The target is ribosome maturation factor RimM from Spirochaetota.

Target sequence: MPSKFSTEPESLIAIGSVRTSFGVHGWVKVASHSGEWPHFYALNSVVLEDVQTGNRIPFEIEGFTMHHGGGILKFAGLDSPEKAKMLAGREILAAREFAAPLGADEWYLKDLTGLAMVTEQGGELGKIVGVIEAADDILEVRRGDGSSFMVPFRQQFVSEPDFAAQTIVLFAPWLAE

Starting minibinder sequence: QLKLNKAEIEELEEDLEEYENSPEFQKKDKETQEKYKKMYAKIRRGYEDGKIEFGTEESDRLRKKRQ

This is the structural model for those sequences.
Amino acid sequence: MPSKFSTEPESLIAIGSVRTSFGVHGWVKVASHSGEWPHFYALNSVVLEDVQTGNRIPFEIEGFTMHHGGGILKFAGLDSPEKAKMLAGREILAAREFAAPLGADEWYLKDLTGLAMVTEQGGELGKIVGVIEAADDILEVRRGDGSSFMVPFRQQFVSEPDFAAQTIVLFAPWLAE
Amino acid sequence: QLKLNKAEIEELEEDLEEYENSPEFQKKDKETQEKYKKMYAKIRRGYEDGKIEFGTEESDRLRKKRQ
Repeated sequence: MPSKFSTEPESLIAIGSVRTSFGVHGWVKVASHSGEWPHFYALNSVVLEDVQTGNRIPFEIEGFTMHHGGGILKFAGLDSPEKAKMLAGREILAAREFAAPLGADEWYLKDLTGLAMVTEQGGELGKIVGVIEAADDILEVRRGDGSSFMVPFRQQFVSEPDFAAQTIVLFAPWLAE
Repeated sequence: QLKLNKAEIEELEEDLEEYENSPEFQKKDKETQEKYKKMYAKIRRGYEDGKIEFGTEESDRLRKKRQ
């Protein structure tokens, strides 16, 4: 199945978080990680993840609407404020196709995994195997011999990813030495 | 080759140092910590050795990320 975005069958993207309960019928206020809301209207189901334990609970969505500039969600089978309060703080994970649309110069960090890092001359240095999300994002690159090196994910050191070619260019090849 | 303005270099160093001193970094295994420190040392050497040049105002577009 061709796609402009990764369409991995089990790839889930965090699109927001549950803030607080809303009302007495089990609605919750949500925050949008993108600050955008149109994609929330298309949700049929989500996975709510407890960020401390990693516990994941799937929910079907009964409804979504805007209230005073913020979104509220209703989950199927969850009809009390007490149960809604138990979800506060969980991340809202959704299939990638329901994430906010990306601009031409935007991408998801998880899509960087698997790209070949190449020199400006085209020589392959390795493949991205992970991203360390810190104050600055760091790419971990695995060489063909199984060793690895790290590169800051900054415009000074790397190109924009080329997802059509499945490559990214390292401008500072001495980091790979 | 590489072109950074002075503020971009200072920001990079601040970000790298902040993470290295963080509790999150201390939880990483020793191999990961050493690779990170080696990367940081290479970057510092790179501009001491002139491999990183100061640019003017020209900069590439900053990356945006989604989780």

All structures and binding effects described here are computed, and none has been measured.

## Position 63

What happens when R63→A shortens a side chain in a loop near the binder's C-terminus? Predicted binding stays about the same. R63 only brushes the target's W107, D137 and F153, and alanine keeps no lasting contact, so the arginine seems to contribute little here. The starting design remains the template, the best design so far on which each new variant is built.

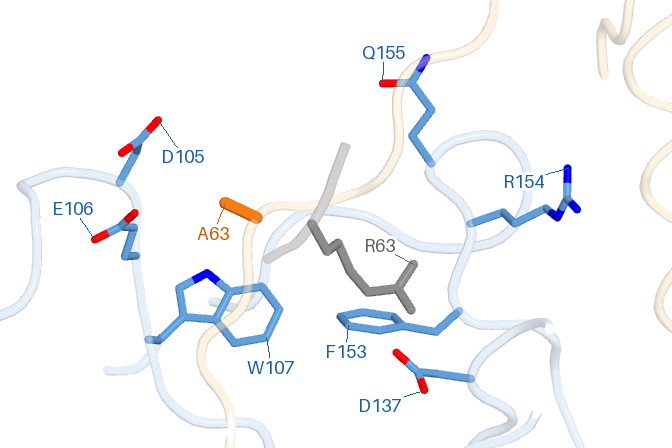
R63→A near the target's W107, D137 and F153, with the old side chain in gray, the new one in orange and target residues in blue, as in all close-ups. In every panel, a dashed line is a polar contact in that particular model; the text follows the consensus of the predictions, so the two can differ.

## Positions 15 and 16

How does the binder's first helix take D15→V together with L16→W? The variant comes out behind in the prediction, and both changes are dropped. In the template, D15 lies against the target's A135 and forms a salt bridge with R154, though it also sits near the like-charged D136. Binder L16 only grazes the target's I138.

The variant cannot be placed reliably on the target, so its contacts are unknown. Losing a polar group at 15 or adding bulk at 16 could each be responsible.

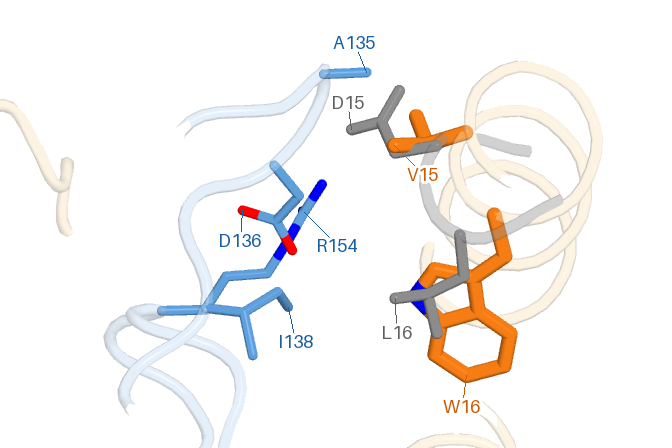
D15→V and L16→W, laid onto the earlier design's pose, beside the target's A135, D136, I138 and R154.

## Position 15

What does D15→N do on its own? It brings a large predicted gain and becomes the template. Asparagine is close to aspartate in size but carries a neutral amide that can donate hydrogen bonds. N15 keeps the contact with the target's A135 and now rests against D136 and hydrogen-bonds to it.

The old salt bridge to the target's R154 goes, but binder E11 forms one in its place, and binder L12 gains contact with the target's P152. The likely benefit is that a repulsion between acids has become a hydrogen bond while R154 still has a partner.

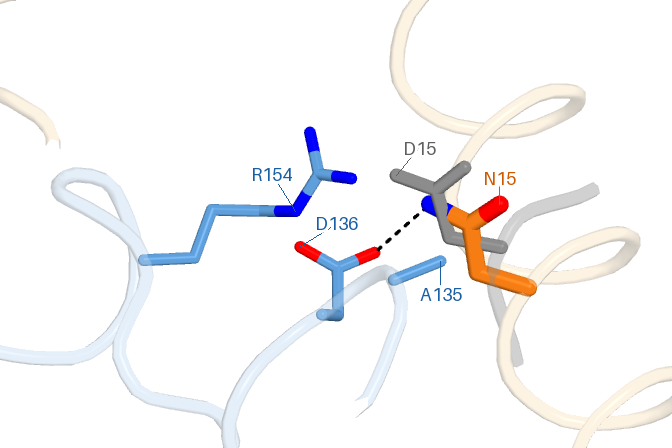
D15→N beside the target's A135, D136 and R154.

## Positions 63 and 65

What follows from pairing R63→A with K65→E, in the binder's C-terminal strand? The ranking hardly moves, and the template stays. Binder R63 has only a glancing contact with the target's W107, and K65 with W107, Y108 and L109. Neither replacement holds a contact. The binder shifts its pose and its L62 leaves the target's Q155, which suggests that this end is loosely held in the template.

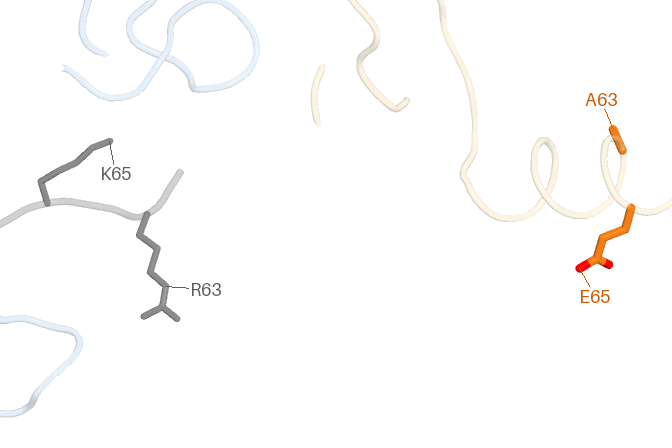
K65→E and R63→A, with the old binder laid onto the new pose and no target residue close enough to draw.

## Position 66

How does an aromatic ring fare in the same strand, with R66→F? Predicted affinity is essentially unchanged, so the change is not kept. R66 skims the target's L102, Y108 and L109, whereas F66 skims W107, and binder L62 again loses the target's Q155. A hydrophobic ring probably needs closer packing than this to pay off.

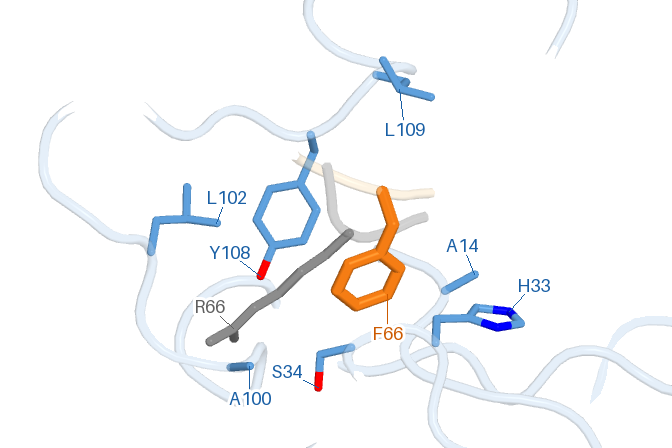
R66→F with nearby target residues including L102, Y108 and L109.

## Positions 36 and 58

What is the effect of Y36→E in the binder's third helix, combined with E58→R in a loop? Predicted binding is much weaker, and the pair is discarded. Binder Y36 lies against the target's hydrophobic I138 and M150, while E58 has no lasting partner on the target. The variant yields no dependable pose. Putting a charge in place of the ring is the more obvious suspect, but this variant alone cannot separate the two changes.

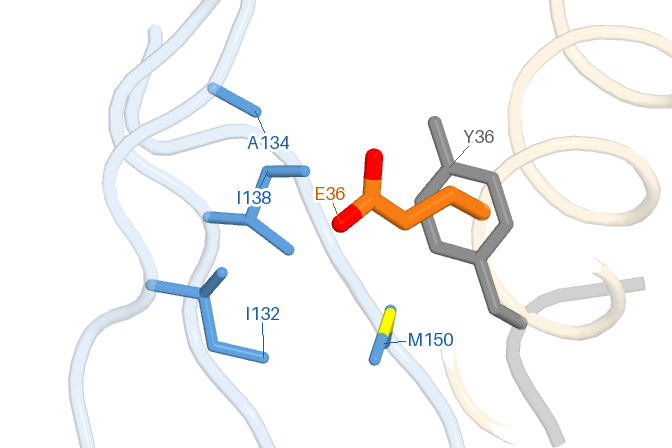
Y36→E beside the target's I132, A134, I138 and M150.

## Position 12

What does a larger hydrophobic side chain do in the binder's first helix, with L12→W? The variant ranks far lower, and leucine stays. L12 nestles against the target's P152, R154 and F157. Tryptophan gives up all of these and merely grazes D136.

Nearby, binder L2 loses the target's F171 and A172, and binder E8 loses its hydrogen bond to Q156. New contacts, such as binder I43 with the target's L175, do not make up for this. The ring is probably too large for the space that leucine fills.

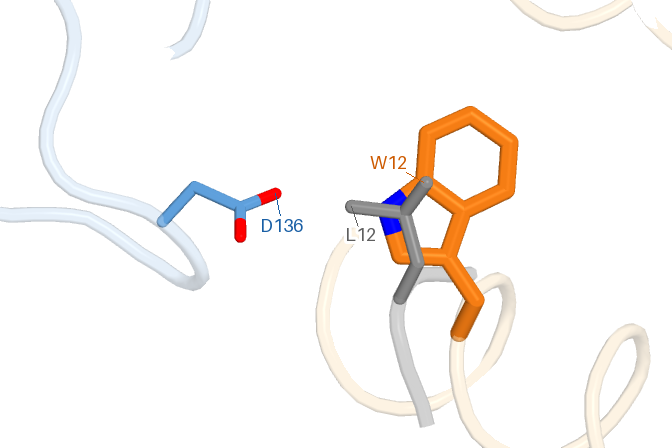
L12→W near the target's D136, with the old binder laid onto the new pose.

## Positions 2 and 4

How does the binder's first strand respond to L2→I and L4→M? Predicted affinity rises, and this variant becomes the template. I2 keeps the leucine's contacts with the target's F157, F171, A172 and W174 and adds Q156. M4 still lies against the target's Q156 and now reaches F157 too.

Both side chains remain hydrophobic, and their new shapes seem to cover this aromatic patch more fully. Because they change together, neither can be given the credit alone.

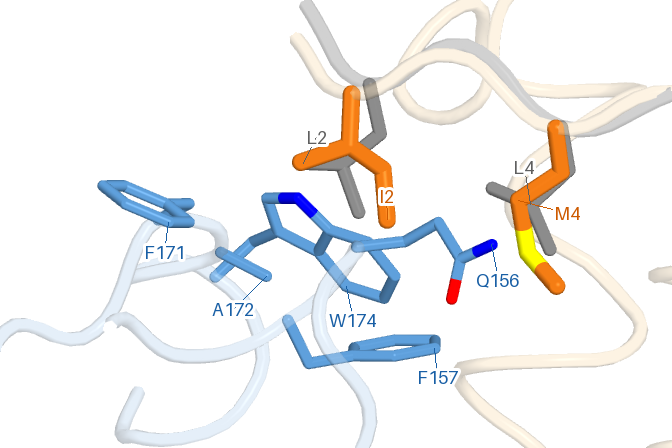
L2→I and L4→M beside the target's Q156, F157, F171, A172 and W174.

## Position 15 again

What happens when N15→D restores the starting residue in this template? The result is a predicted loss, so asparagine is retained. D15 still touches the target's A135 and D136 and regains the salt bridge to R154, but it trades the hydrogen bond to D136 for a close approach of like charges. Binder L62 and R63 pick up the target's W107 and E106 respectively, without rescuing the variant.

The comparison now agrees in both directions. A salt bridge appears not to be worth having when it also puts an acid beside another acid.

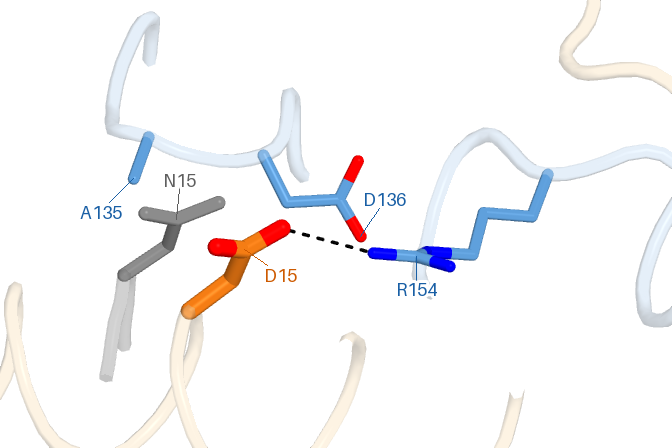
N15→D beside the target's A135, D136 and R154.

## Position 36

What does Y36→E do with no accompanying change? It falls far behind in the prediction and is set aside. Once more the binder has no reliable placement, so this change is enough for a large loss without E58→R. The tyrosine ring covers the target's I138 and M150, and a carboxylate there would probably give up that packing and be poorly solvated.

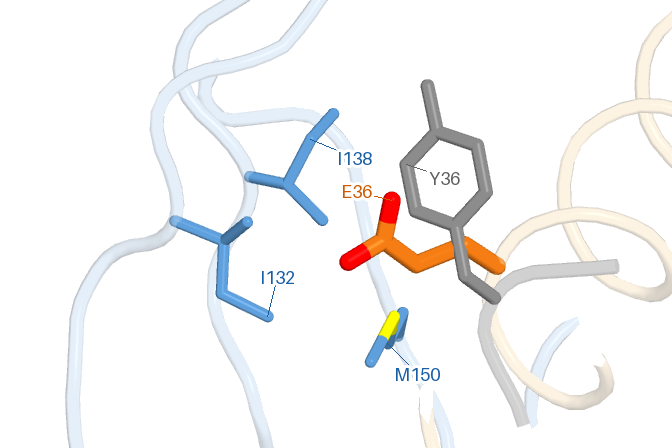
Y36→E beside the target's I132, I138 and M150.

## Positions 62, 63, 65 and 67

What comes of changing the binder's C-terminal stretch with L62→Y, R63→K, K65→A and Q67→R? Predicted binding is stronger, and all four changes pass into the template.

Binder L62 touches the target's F153, R154, Q155 and E160, whereas Y62 keeps only R154. K63 gives up the arginine's salt bridge to the target's D105 and lies along W107, F153, R154, Q155 and V158. Position 65 moves from the target's Y108 to L109, and its backbone hydrogen-bonds to D137. R67 rests against the target's H33 and E133, where glutamine only brushed E133 and a few other residues.

The unchanged binder K64 also gains backbone-to-backbone hydrogen bonds with the target's D105 and W107, and binder I43 reaches W174. The stretch seems to settle into a strand-like pairing with the target, though the gain cannot be assigned to any one change.

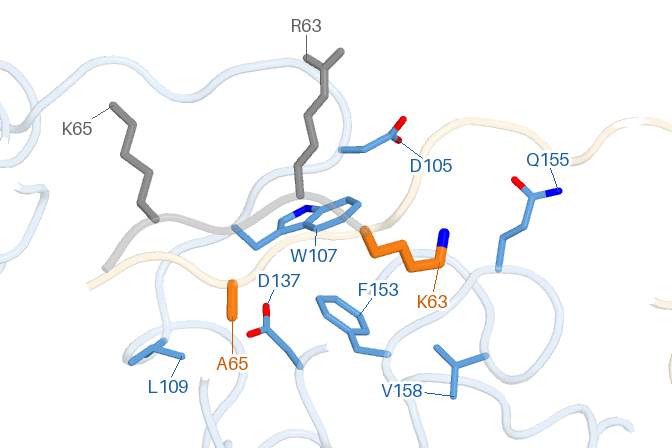
R63→K and K65→A among the target's D105, W107, L109, D137, F153, Q155 and V158.

## Positions 8 and 28

Does it matter if E8→Q and K28→Q remove charges from the binder's first helix and a loop? The prediction is about level, and the template is kept. Binder E8 hydrogen-bonds to the target's Q156, while Q8 only brushes Q156 and R154. Position 28 has no lasting target contact with either residue. Binder I2 also loses Q156, and A65 trades the target's L109 for V131. The hydrogen bond from position 8 appears dispensable.

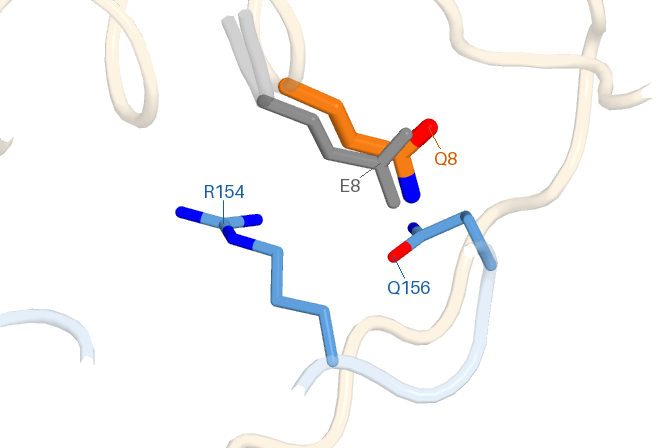
E8→Q beside the target's R154 and Q156.

## Position 4

How does the binder's first strand take a charge, with M4→E? Predicted affinity falls sharply, and methionine stays. M4 lies against the target's Q156 and F157, but glutamate holds on to neither. Binder I2 also loses Q156, F157 and F171, although binder I52 gains F157. A charged group probably favors water over this aromatic surface and loosens the neighboring part of the strand as well.

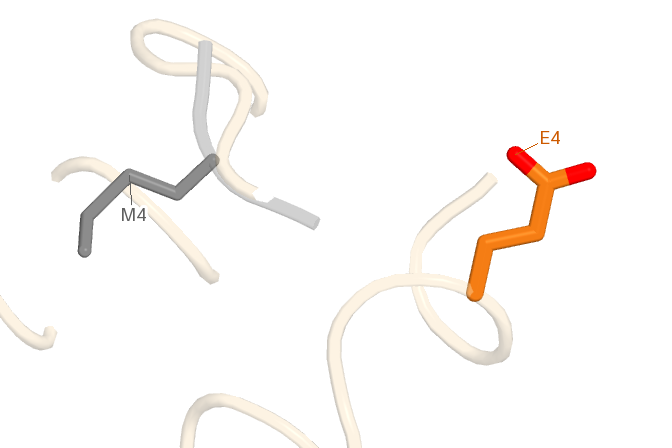
M4→E, with the old binder laid onto the new pose and no target residue close enough to draw.

## Positions 8 and 64

What about E8→Q alongside K64→R, in the binder's C-terminal strand? The variant ranks about even with the template and is not adopted. Q8 again lacks the hydrogen bond to the target's Q156. R64 preserves what lysine does: backbone pairing with the target's D105 and W107, a hydrogen bond to the A134 backbone and a salt bridge with D137. It adds contact with E106 and a hydrogen bond to the A135 backbone, with no clear benefit. Either basic residue seems to serve.

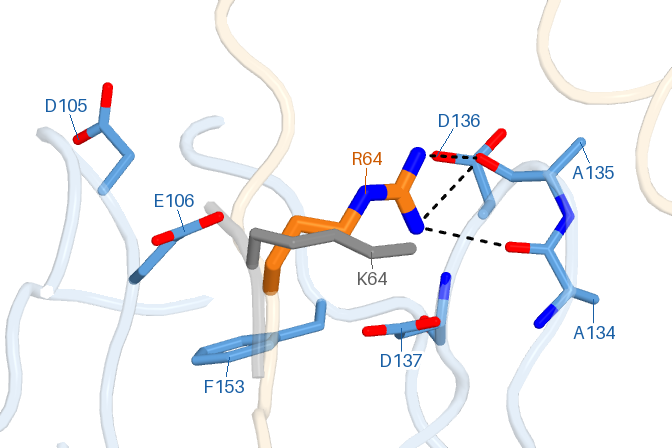
K64→R among the target's D105, E106, A134, A135, D136 and D137.

## Position 62

What does Y62→Q do in the binder loop leading into that strand? There is no clear predicted gain or loss, so tyrosine remains. Y62 leans on the target's R154, whereas Q62 hydrogen-bonds to D136. Binder K63 adds a backbone hydrogen bond with the target's F153, and R67 a salt bridge with E91. One set of contacts apparently substitutes for another, which suggests that the ring is not essential.

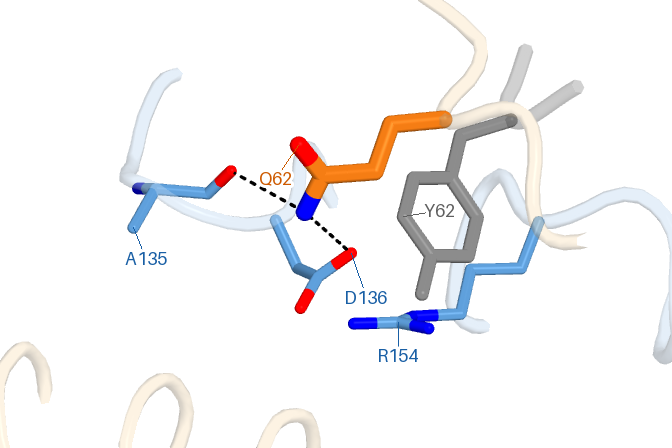
Y62→Q beside the target's A135, D136 and R154.

## Position 43

How does I43→M, a swap between hydrophobic residues, fare in the binder's third helix? It ranks lower, and isoleucine is kept. I43 touches the target's P152, F157 and W174, while methionine reaches only P152 and F157. Binder K42 also loses its packing against W174 and comes near the target's like-charged R143. The compact, branched isoleucine may hold this part of the helix against W174 better than a flexible methionine does.

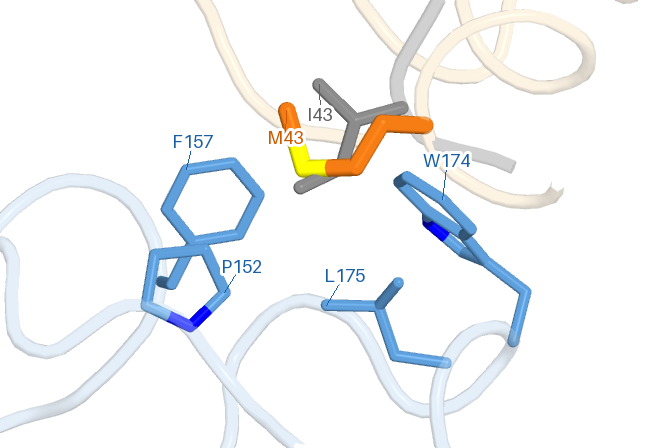
I43→M beside the target's P152, F157, W174 and L175.

## The best design

The best design carries L2→I, L4→M, D15→N, L62→Y, R63→K, K65→A and Q67→R. It comes out far ahead of the starting design in the prediction, and its interface is modelled with confidence.

Its sequence: QIKMNKAEIEELEENLEEYENSPEFQKKDKETQEKYKKMYAKIRRGYEDGKIEFGTEESDRYKKARR

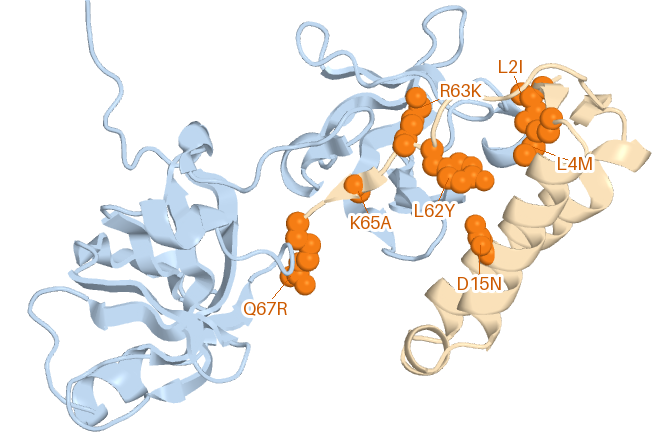
The whole complex, with the target in pale blue, the binder in pale orange and the side chains that differ from the start as orange spheres.

## What this target wants

The predictions favor well-fitted hydrophobic side chains on the target's P152, F157, F171 and W174. Binder I2, M4, L12 and I43 supply them, and shape matters: leucine is preferred to tryptophan at 12, and isoleucine to methionine at 43. Binder Y36 covers the target's M150, helped by M39 and flanked by a salt bridge from K35 to the target's E140, though 35 and 39 are untested.

Beside the target's D136, the predictions favor a neutral hydrogen-bond donor, asparagine, at binder position 15. They also favor a C-terminal stretch that pairs its backbone with the target's D105, W107 and L109, with lysine or arginine at 64 facing D137. Binder positions 8, 28 and 62 tolerate glutamine.

The changes to avoid, by these predictions, are glutamate at 4 or 36, aspartate at 15, tryptophan at 12 and methionine at 43.